Q: The target is a PTS EIIA type-1 domain-containing protein from Coriobacteriales.

Target sequence: MGIFDRLSRGRRAATEVPHAIDAIAEPGSVLAPVDGVATPLSEVSDPVFAQGMLGPGMAVKPSGGVIYAPVTGTITAAVDTGHALGITSDDGMEVLIHVGVDTVEMRGDGFKVLVEKDKHVAVGTPLIVFDREKICAAGHDDIVMTSVTNASGEALPAVAAGADVRAGQPLFRLGGNA

Starting minibinder: MISRYIEAIKRINEYFEKRFPKNPRALEELEKERKERVKKLEKSGGDPTSEGREAMLFFLILEDKVGKKR

Here is the predicted structure of the unmutated complex.
């Protein structure tokens, strides 16, 4: 069955290791971690995020399958199931990226984490490859939720709700005066 | 003292408790984890970075425990 193994790899997927994207870090700014449609965090179906229990942020209804670092910083949390990461940015934001709703139940199926805890990453570094088809087939919303757990104000959107975004574009900022 | 992060931990705990209302072993584990995180927050001295991280870790740990097959 060596042919099956080769066909699996040959799917290519240029997905073996996604290339980093060009992005520019700005203080207090959080970039879109994935291509898709910008969505207010208050509108997601997960009440923990929607009710602000984990701080302000924004969501993206994904059109792509790769999470890119939305801030430059150090990976401070990495779960074995691969659906979420925590980053402490160099300017002090505690950023949580969570792929999908209740996707921990998939037990890692459909997720590949490309980084480890304690690794320093620059904006645009690929962090997670995820399979939107598997997520949806398992009955989960694939929305990507980004929140800043040590912020108390509201996220200031950099794009209108419903706008298309590309990974690496500004998604929201934290109000420095708030 | 009721910090924003202690309140967040309490709300997160209440959310997950409702998902397993009749499993006392799971509730005991949730209460143990909540107490540990509140203890760490009390030691942090109000450092928002440390407190935000503890709230995040609490959520991730609890969703993992709840997400295991029942």
């Amino acid at each position: 069955m060596g042919i099956f193994d080769r066909l699996s790899r040959g799917r290519r997927a240029a997905t073996e290791v996604p290339h980093a994207i060009d992005a520019i870090a700005e203080p207090g700014s959080v970039l879109a971690p994935v291509d898709g449609v910008a969505t207010p965090l208050s509108e997601v179906s997960d009440p923990v995020f929607a009710q602000g229990m984990l701080g302000p942020g924004m969501a993206v209804k994904p059109s792509g399958g790769v999470i890119y670092a939305p801030v430059t910083g150090t990976i401070t949390a990495a779960v074995d199931t691969g659906h979420a990461l925590g980053i402490t940015s160099d300017d002090g934001m505690e950023v949580l990226i969570h792929v999908g709703v209740d996707t921990v139940e998939m037990r890692g199926d459909g997720f590949k984490v490309l980084v480890e805890k304690d690794k320093h990453v620059a904006v645009g570094t690929p962090l997670i490859v995820f399979d939107r088809e598997k997520i949806c087939a398992a009955g989960h919303d694939d929305i990507v939720m980004t929140s800043v757990t040590n912020a108390s104000g509201e996220a200031l959107p950099a794009v209108a709700a419903g706008a298309d975004v590309r990974a690496g574009q500004p998604l929201f900022r934290l109000g420095g005066n708030a | 003292m009721i910090s924003r992060y202690i309140e967040a931990i309490k709300r997160i705990n209440e959310y997950f408790e409702k998902r397993f209302p009749k499993n006392p072993r799971a509730l005991e584990e949730l209460e143990k984890e909540r107490k540990e995180r509140v203890k760490k927050l009390e030691k942090s001295g109000g450092d928002p970075t440390s407190e935000g991280r503890e709230a995040m870790l609490f959520f991730l740990i609890l969703e993992d425990k709840v997400g295991k097959k029942r």

A: All the structures and outcomes here are computed predictions of the binding interface, not measurements.

Q: What does L57N do in the binder's third helix?

A: The mutant ranks level with the starting design, which remains the incumbent. Leucine only grazes the target's A77, and asparagine does the same. With so little contact, the position seems not to need a hydrophobic side chain.

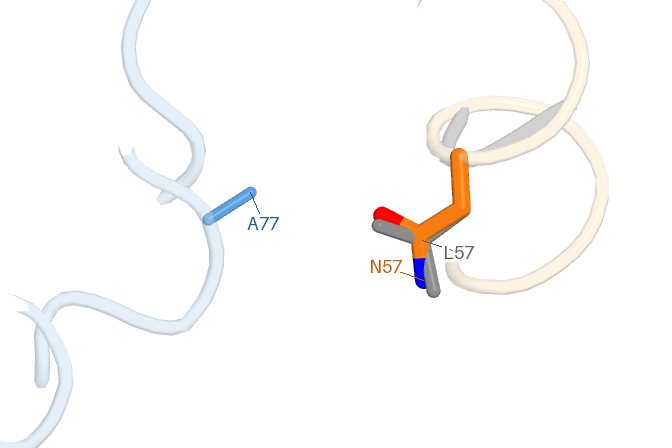
L57N beside the target's A77, with the old side chain in gray, the new one in orange and target residues in blue. Each close-up shows one of several predicted models, with close polar atoms joined by dashes; only those that persist from model to model count as bonds in the text.

Q: And L57K, at the same position?

A: The ranking is again essentially unchanged, and the incumbent stays. Lysine makes no lasting contact with the target, and the binder's R4 loses its hydrogen bond to the backbone of target A151. Neither change appears to cost much.

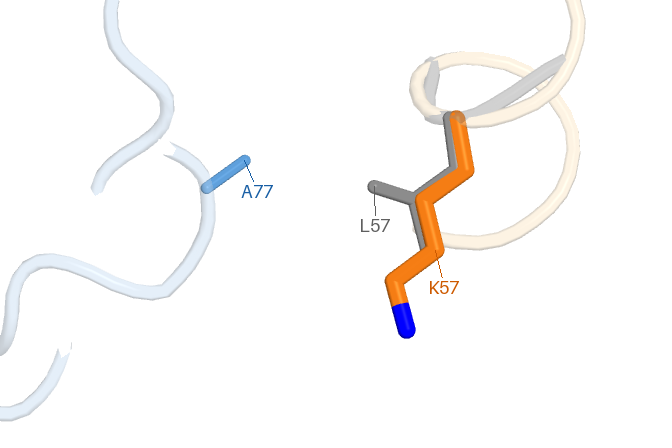
L57K near the target's A77.

Q: How does E63M fare, farther along that helix?

A: It ranks lower and is not kept. Glutamate hydrogen-bonds to the target's H83 and H98 while resting against H83 and V104. Methionine preserves the packing but loses those bonds. Elsewhere, the binder's Y5 shifts its backbone hydrogen bond from target N150 to T149, and binder I12 and F20 gain contact with target V48 and V104, respectively. The extra packing apparently cannot make up for leaving the histidines without their polar partner.

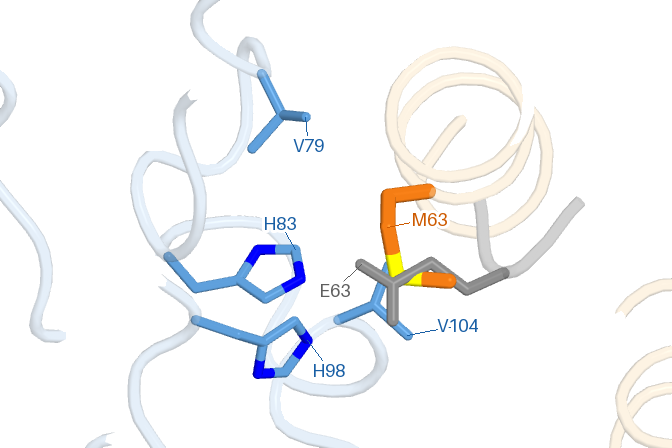
E63M among the target's V79, H83, H98 and V104.

Q: What about F59L, also in the third helix?

A: Computed binding goes down sharply, and the substitution is dropped. Phenylalanine nestles among the target's V48, F49, L54 and H98, a largely hydrophobic pocket. The mutant cannot be placed reliably, so its contacts are unknown. Leucine is hydrophobic too, which suggests that the pocket needs the size or flat shape of the ring.

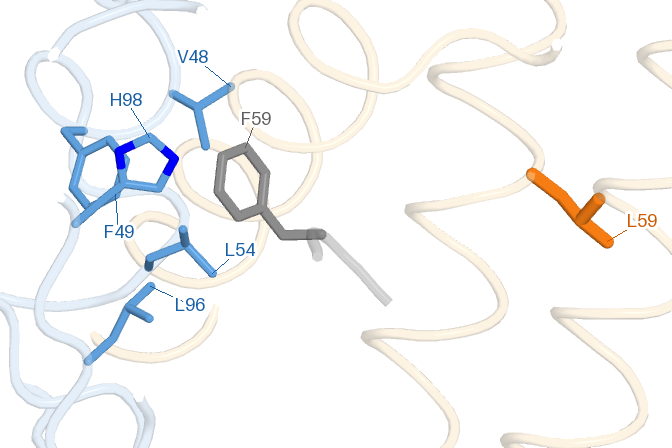
F59L overlaid on the earlier pose, with the target's V48, F49, L54, L96 and H98.

Q: What happens with R19D in the first helix?

A: This mutant ranks below the incumbent, which stays. Arginine forms a salt bridge with the target's D102. Aspartate is shorter, carries the same charge as D102 and finds no steady partner. The hydrogen bond from binder T49 to target N150 also disappears, though the lost charge pair is the more direct explanation.

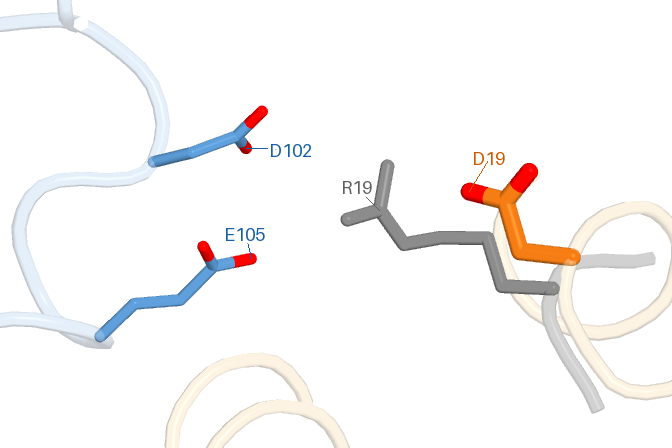
R19D with the target's D102 and E105.

Q: Take I12L/Y15F in the first helix together with F59I/L60V in the third.

A: The combination ranks far lower and is discarded. In the incumbent, I12 lies against the target's M53 and L54, Y15 against P47 and V48, and L60 against V79 and L96, while F59 fills its pocket. Each substitution looks conservative, yet no dependable pose emerges. Losing the ring at 59 is a plausible cause, given F59L, but the other changes may contribute.

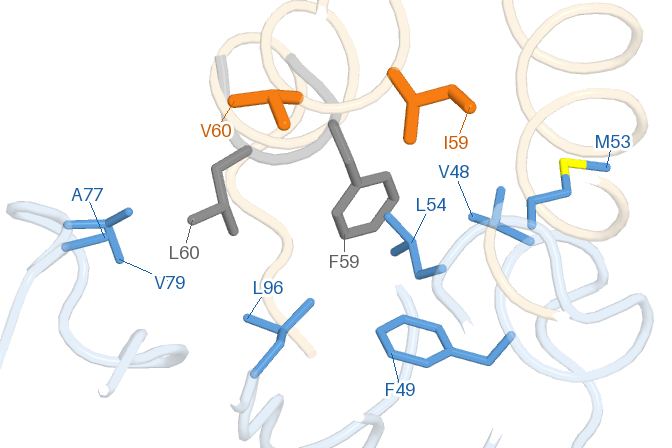
F59I and L60V overlaid on the earlier pose, with the target's V48, F49, M53, L54, V79 and L96.

Q: What comes of Y15V/K40R/P48L/G52S, spread over all three helices?

A: Computed binding goes up, and this mutant becomes the incumbent. Valine at 15 keeps tyrosine's contacts with the target's P47 and V48 and adds M53, a fitting nonpolar neighbor. Glycine at 52 offers only a backbone hydrogen bond to target T149, whereas serine bonds to T149 and also fits against T149 and N150. Position 40, in the second helix, has no steady target contact either way, and position 48 still just brushes target N150.

Nearby, the binder's I12 gains contact with target V48, Y5 moves from target N150 to the T149 backbone, and R53 packs less against target E94 while keeping their salt bridge. The closer fit at 15 and 52 could explain the gain, but no substitution can be credited alone.

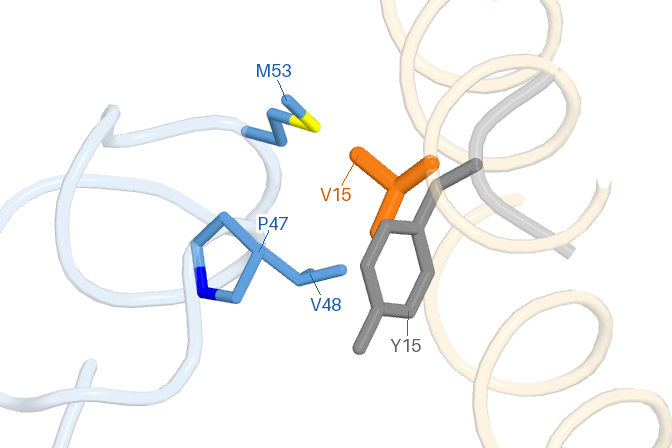
Y15V against the target's P47, V48 and M53.

Q: On that background, what does R11V/R19N/L48S/S52H do?

A: It ranks much lower, so the incumbent stands. In the first helix, valine cannot repeat R11's hydrogen bond to the target's Q51, and neutral asparagine cannot repeat R19's salt bridge with D102. In the third, position 48 turns polar, and a bulky histidine replaces the serine tucked against target T149 and N150. Crowding and lost polar contacts are both possible, but the pose is too uncertain to tell.

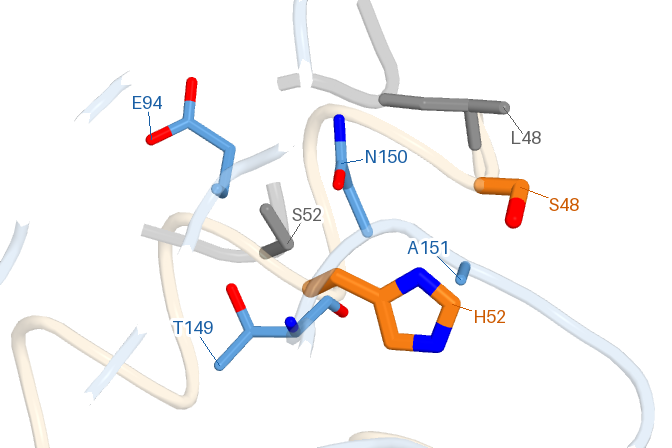
S52H and L48S with the target's E94, T149, N150 and A151.

Q: And L48S by itself?

A: Computed binding goes down, and leucine is retained. Both side chains make only glancing contact with the target's N150, so the contacts do not explain the drop. It is milder than the previous one, implying that the other substitutions there add to the loss.

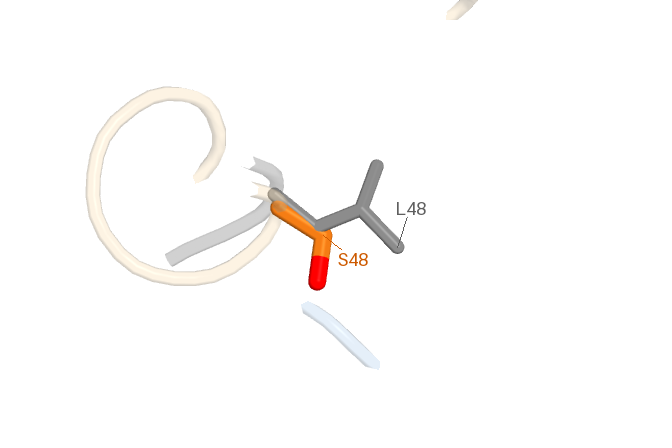
L48S, with no target residue close enough to be drawn.

Q: Where does Y5F/M56Y/K68G/R70L land?

A: Far below the incumbent, and none of it carries forward. Phenylalanine at 5 lacks the hydroxyl with which tyrosine can bond to the target's T149 backbone. At 56, a rigid ring replaces a flexible methionine lying on target L96 and may not fit. K68 and R70, at the binder's C-terminal end, only skim the target's R107 and E105. Without a trustworthy pose, the cause stays unresolved.

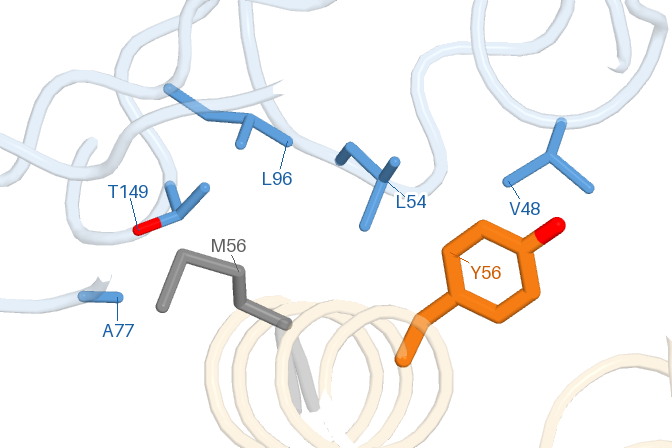
M56Y among the target's V48, L54, A77, L96 and T149.

Q: How about R11K/A55P/L60Q/K68M?

A: Computed binding falls steeply, leaving the incumbent in place. Lysine keeps the charge at 11 but may not reproduce arginine's bond to the target's Q51. A55 and K68 have only slight contact with the target, though proline at 55 could distort the third helix. Glutamine at 60 puts a polar group where leucine meets target V79. These are possibilities only, since the mutant has no well-defined placement.

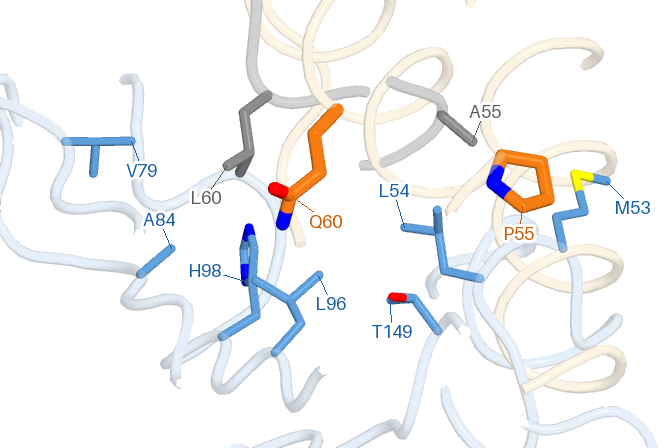
L60Q and A55P overlaid on the earlier pose, with the target's M53, L54, V79, A84, L96 and H98.

Q: What does R11E do alone?

A: It ranks lower, and arginine stays. Glutamate still rests on the target's M53, but the hydrogen bond to Q51 is gone. Arginine's reach and hydrogen-bond donors therefore seem useful, beyond the packing that either side chain supplies.

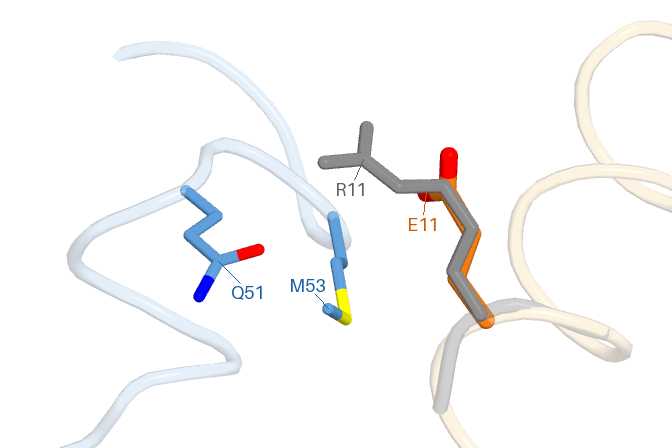
R11E beside the target's Q51 and M53.

Q: What is the result of L48F/R53A/L60I/D64E, all in the third helix?

A: A much lower rank, so the set is rejected. R53 lies on the target's T76, hydrogen-bonds to T88 and forms a salt bridge with E94, all beyond alanine's reach. The other substitutions enlarge peripheral residue 48, reshape the side chain touching target V79 and lengthen the acid paired with target R107. Removing R53 looks the most drastic, but it is not isolated, and the predicted pose is unreliable.

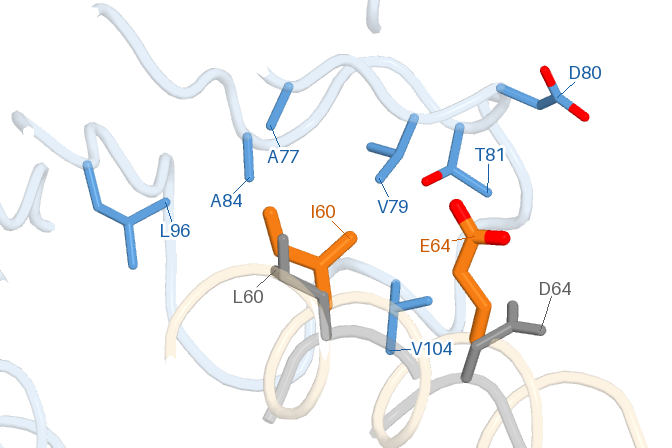
L60I and D64E near the target's V79, D80, T81, A84, L96 and V104.

Q: And the single substitution M56D?

A: Computed binding drops a long way, and methionine is kept. It packs against the target's L96, whereas aspartate would bring a short, charged side chain to that greasy surface. No convincing complex is predicted, probably because hydrophobic contact is lost and burying a charge is costly.

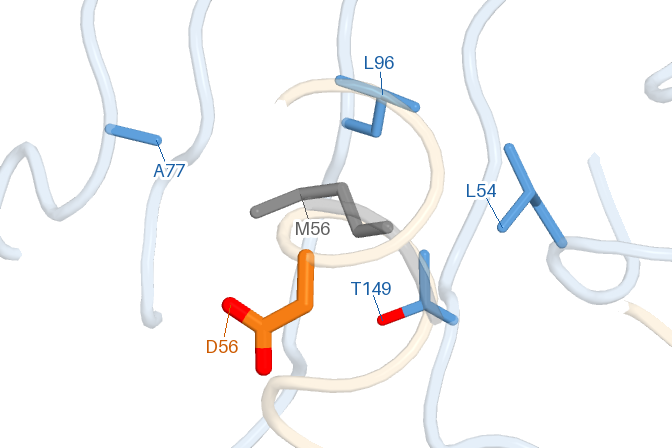
M56D overlaid on the earlier pose, with the target's L54, A77, L96 and T149.

Q: How does L48Q/M56V/F59I/E63P compare?

A: The incumbent ranks far higher and stays. Besides making 48 polar, this mutant shortens the side chain on the target's L96, removes the ring from the pocket by target F49 and gives up the glutamate that bonds to target H83 and H98. Proline may also disrupt the third helix. Its placement is uncertain, and single substitutions at each of these positions already rank lower, so the blame may be shared.

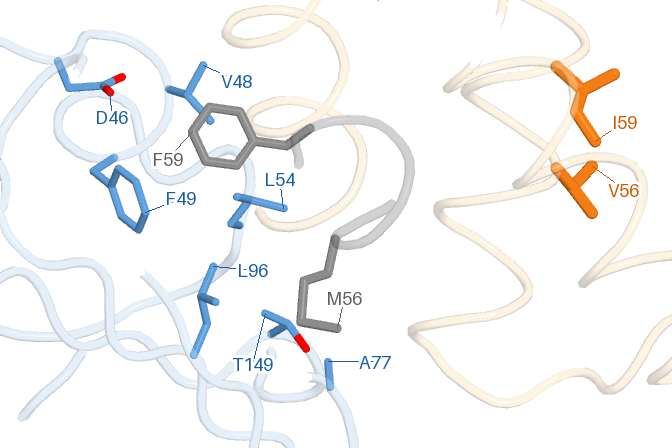
M56V and F59I overlaid on the earlier pose, with the target's V48, F49, L54, A77, L96 and T149.

Q: What does G67L do, near the end of the third helix?

A: The mutant ranks higher and takes over as the incumbent. Glycine hardly reaches the target's E105, while leucine packs against D102, V104 and E105. The binder's neighboring K68 also settles against target T81, V104 and R107. Leucine probably covers surface that glycine leaves open, and its preference for helices may steady this end of the binder.

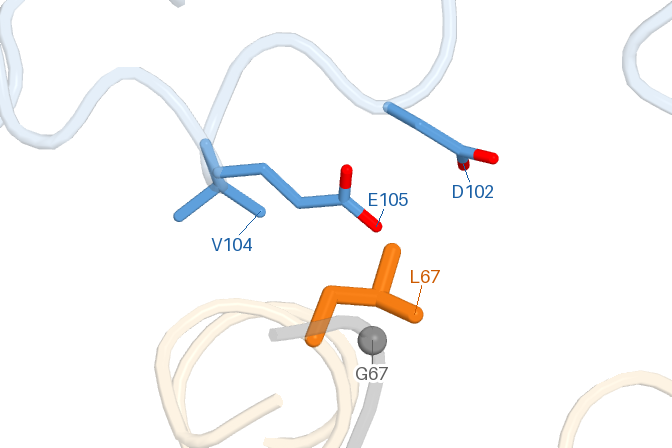
G67L against the target's D102, V104 and E105.

Q: Which design is best overall?

A: The one carrying Y15V/K40R/P48L/G52S/G67L, which ranks far above the start and has a confidently predicted interface.

Its sequence: MISRYIEAIKRINEVFEKRFPKNPRALEELEKERKERVKRLEKSGGDLTSESREAMLFFLILEDKVLKKR

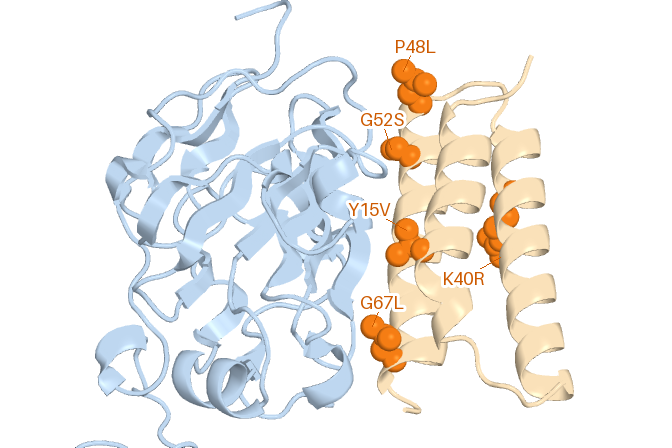
The final complex, with the target in pale blue, the binder in pale orange and side chains that differ from the start as orange spheres.

Q: What does this target want from a binder?

A: The predictions favor a hydrophobic center built from the first and third helices. The binder's F59 supplies an aromatic ring to the pocket of target V48, F49, L54 and H98, flanked by nonpolar M56 on target L96 and L60 on target V79. Binder I12 and V15 cover the target's P47, V48, M53 and L54, and L67 extends the packing to target V104.

Around that center, they favor matched polar partners: binder E63 for the target's H83 and H98, R19 for its D102, and R11 for its Q51. The best design also pairs binder R53 with target E94, K68 with target D80, and Y5 and the small S52 with target T149, though none of these is tested alone. Binder D64 ends up near the like-charged target D80, so its value is uncertain.

Position 57 tolerates both polar replacements tried, while 48 does better with leucine than serine despite little contact. The predictions argue against shrinking F59, putting an acid at 11, 19 or 56, or trading E63's hydrogen bonds for packing alone. Proline within the third helix also looks risky, although it appears only alongside other substitutions.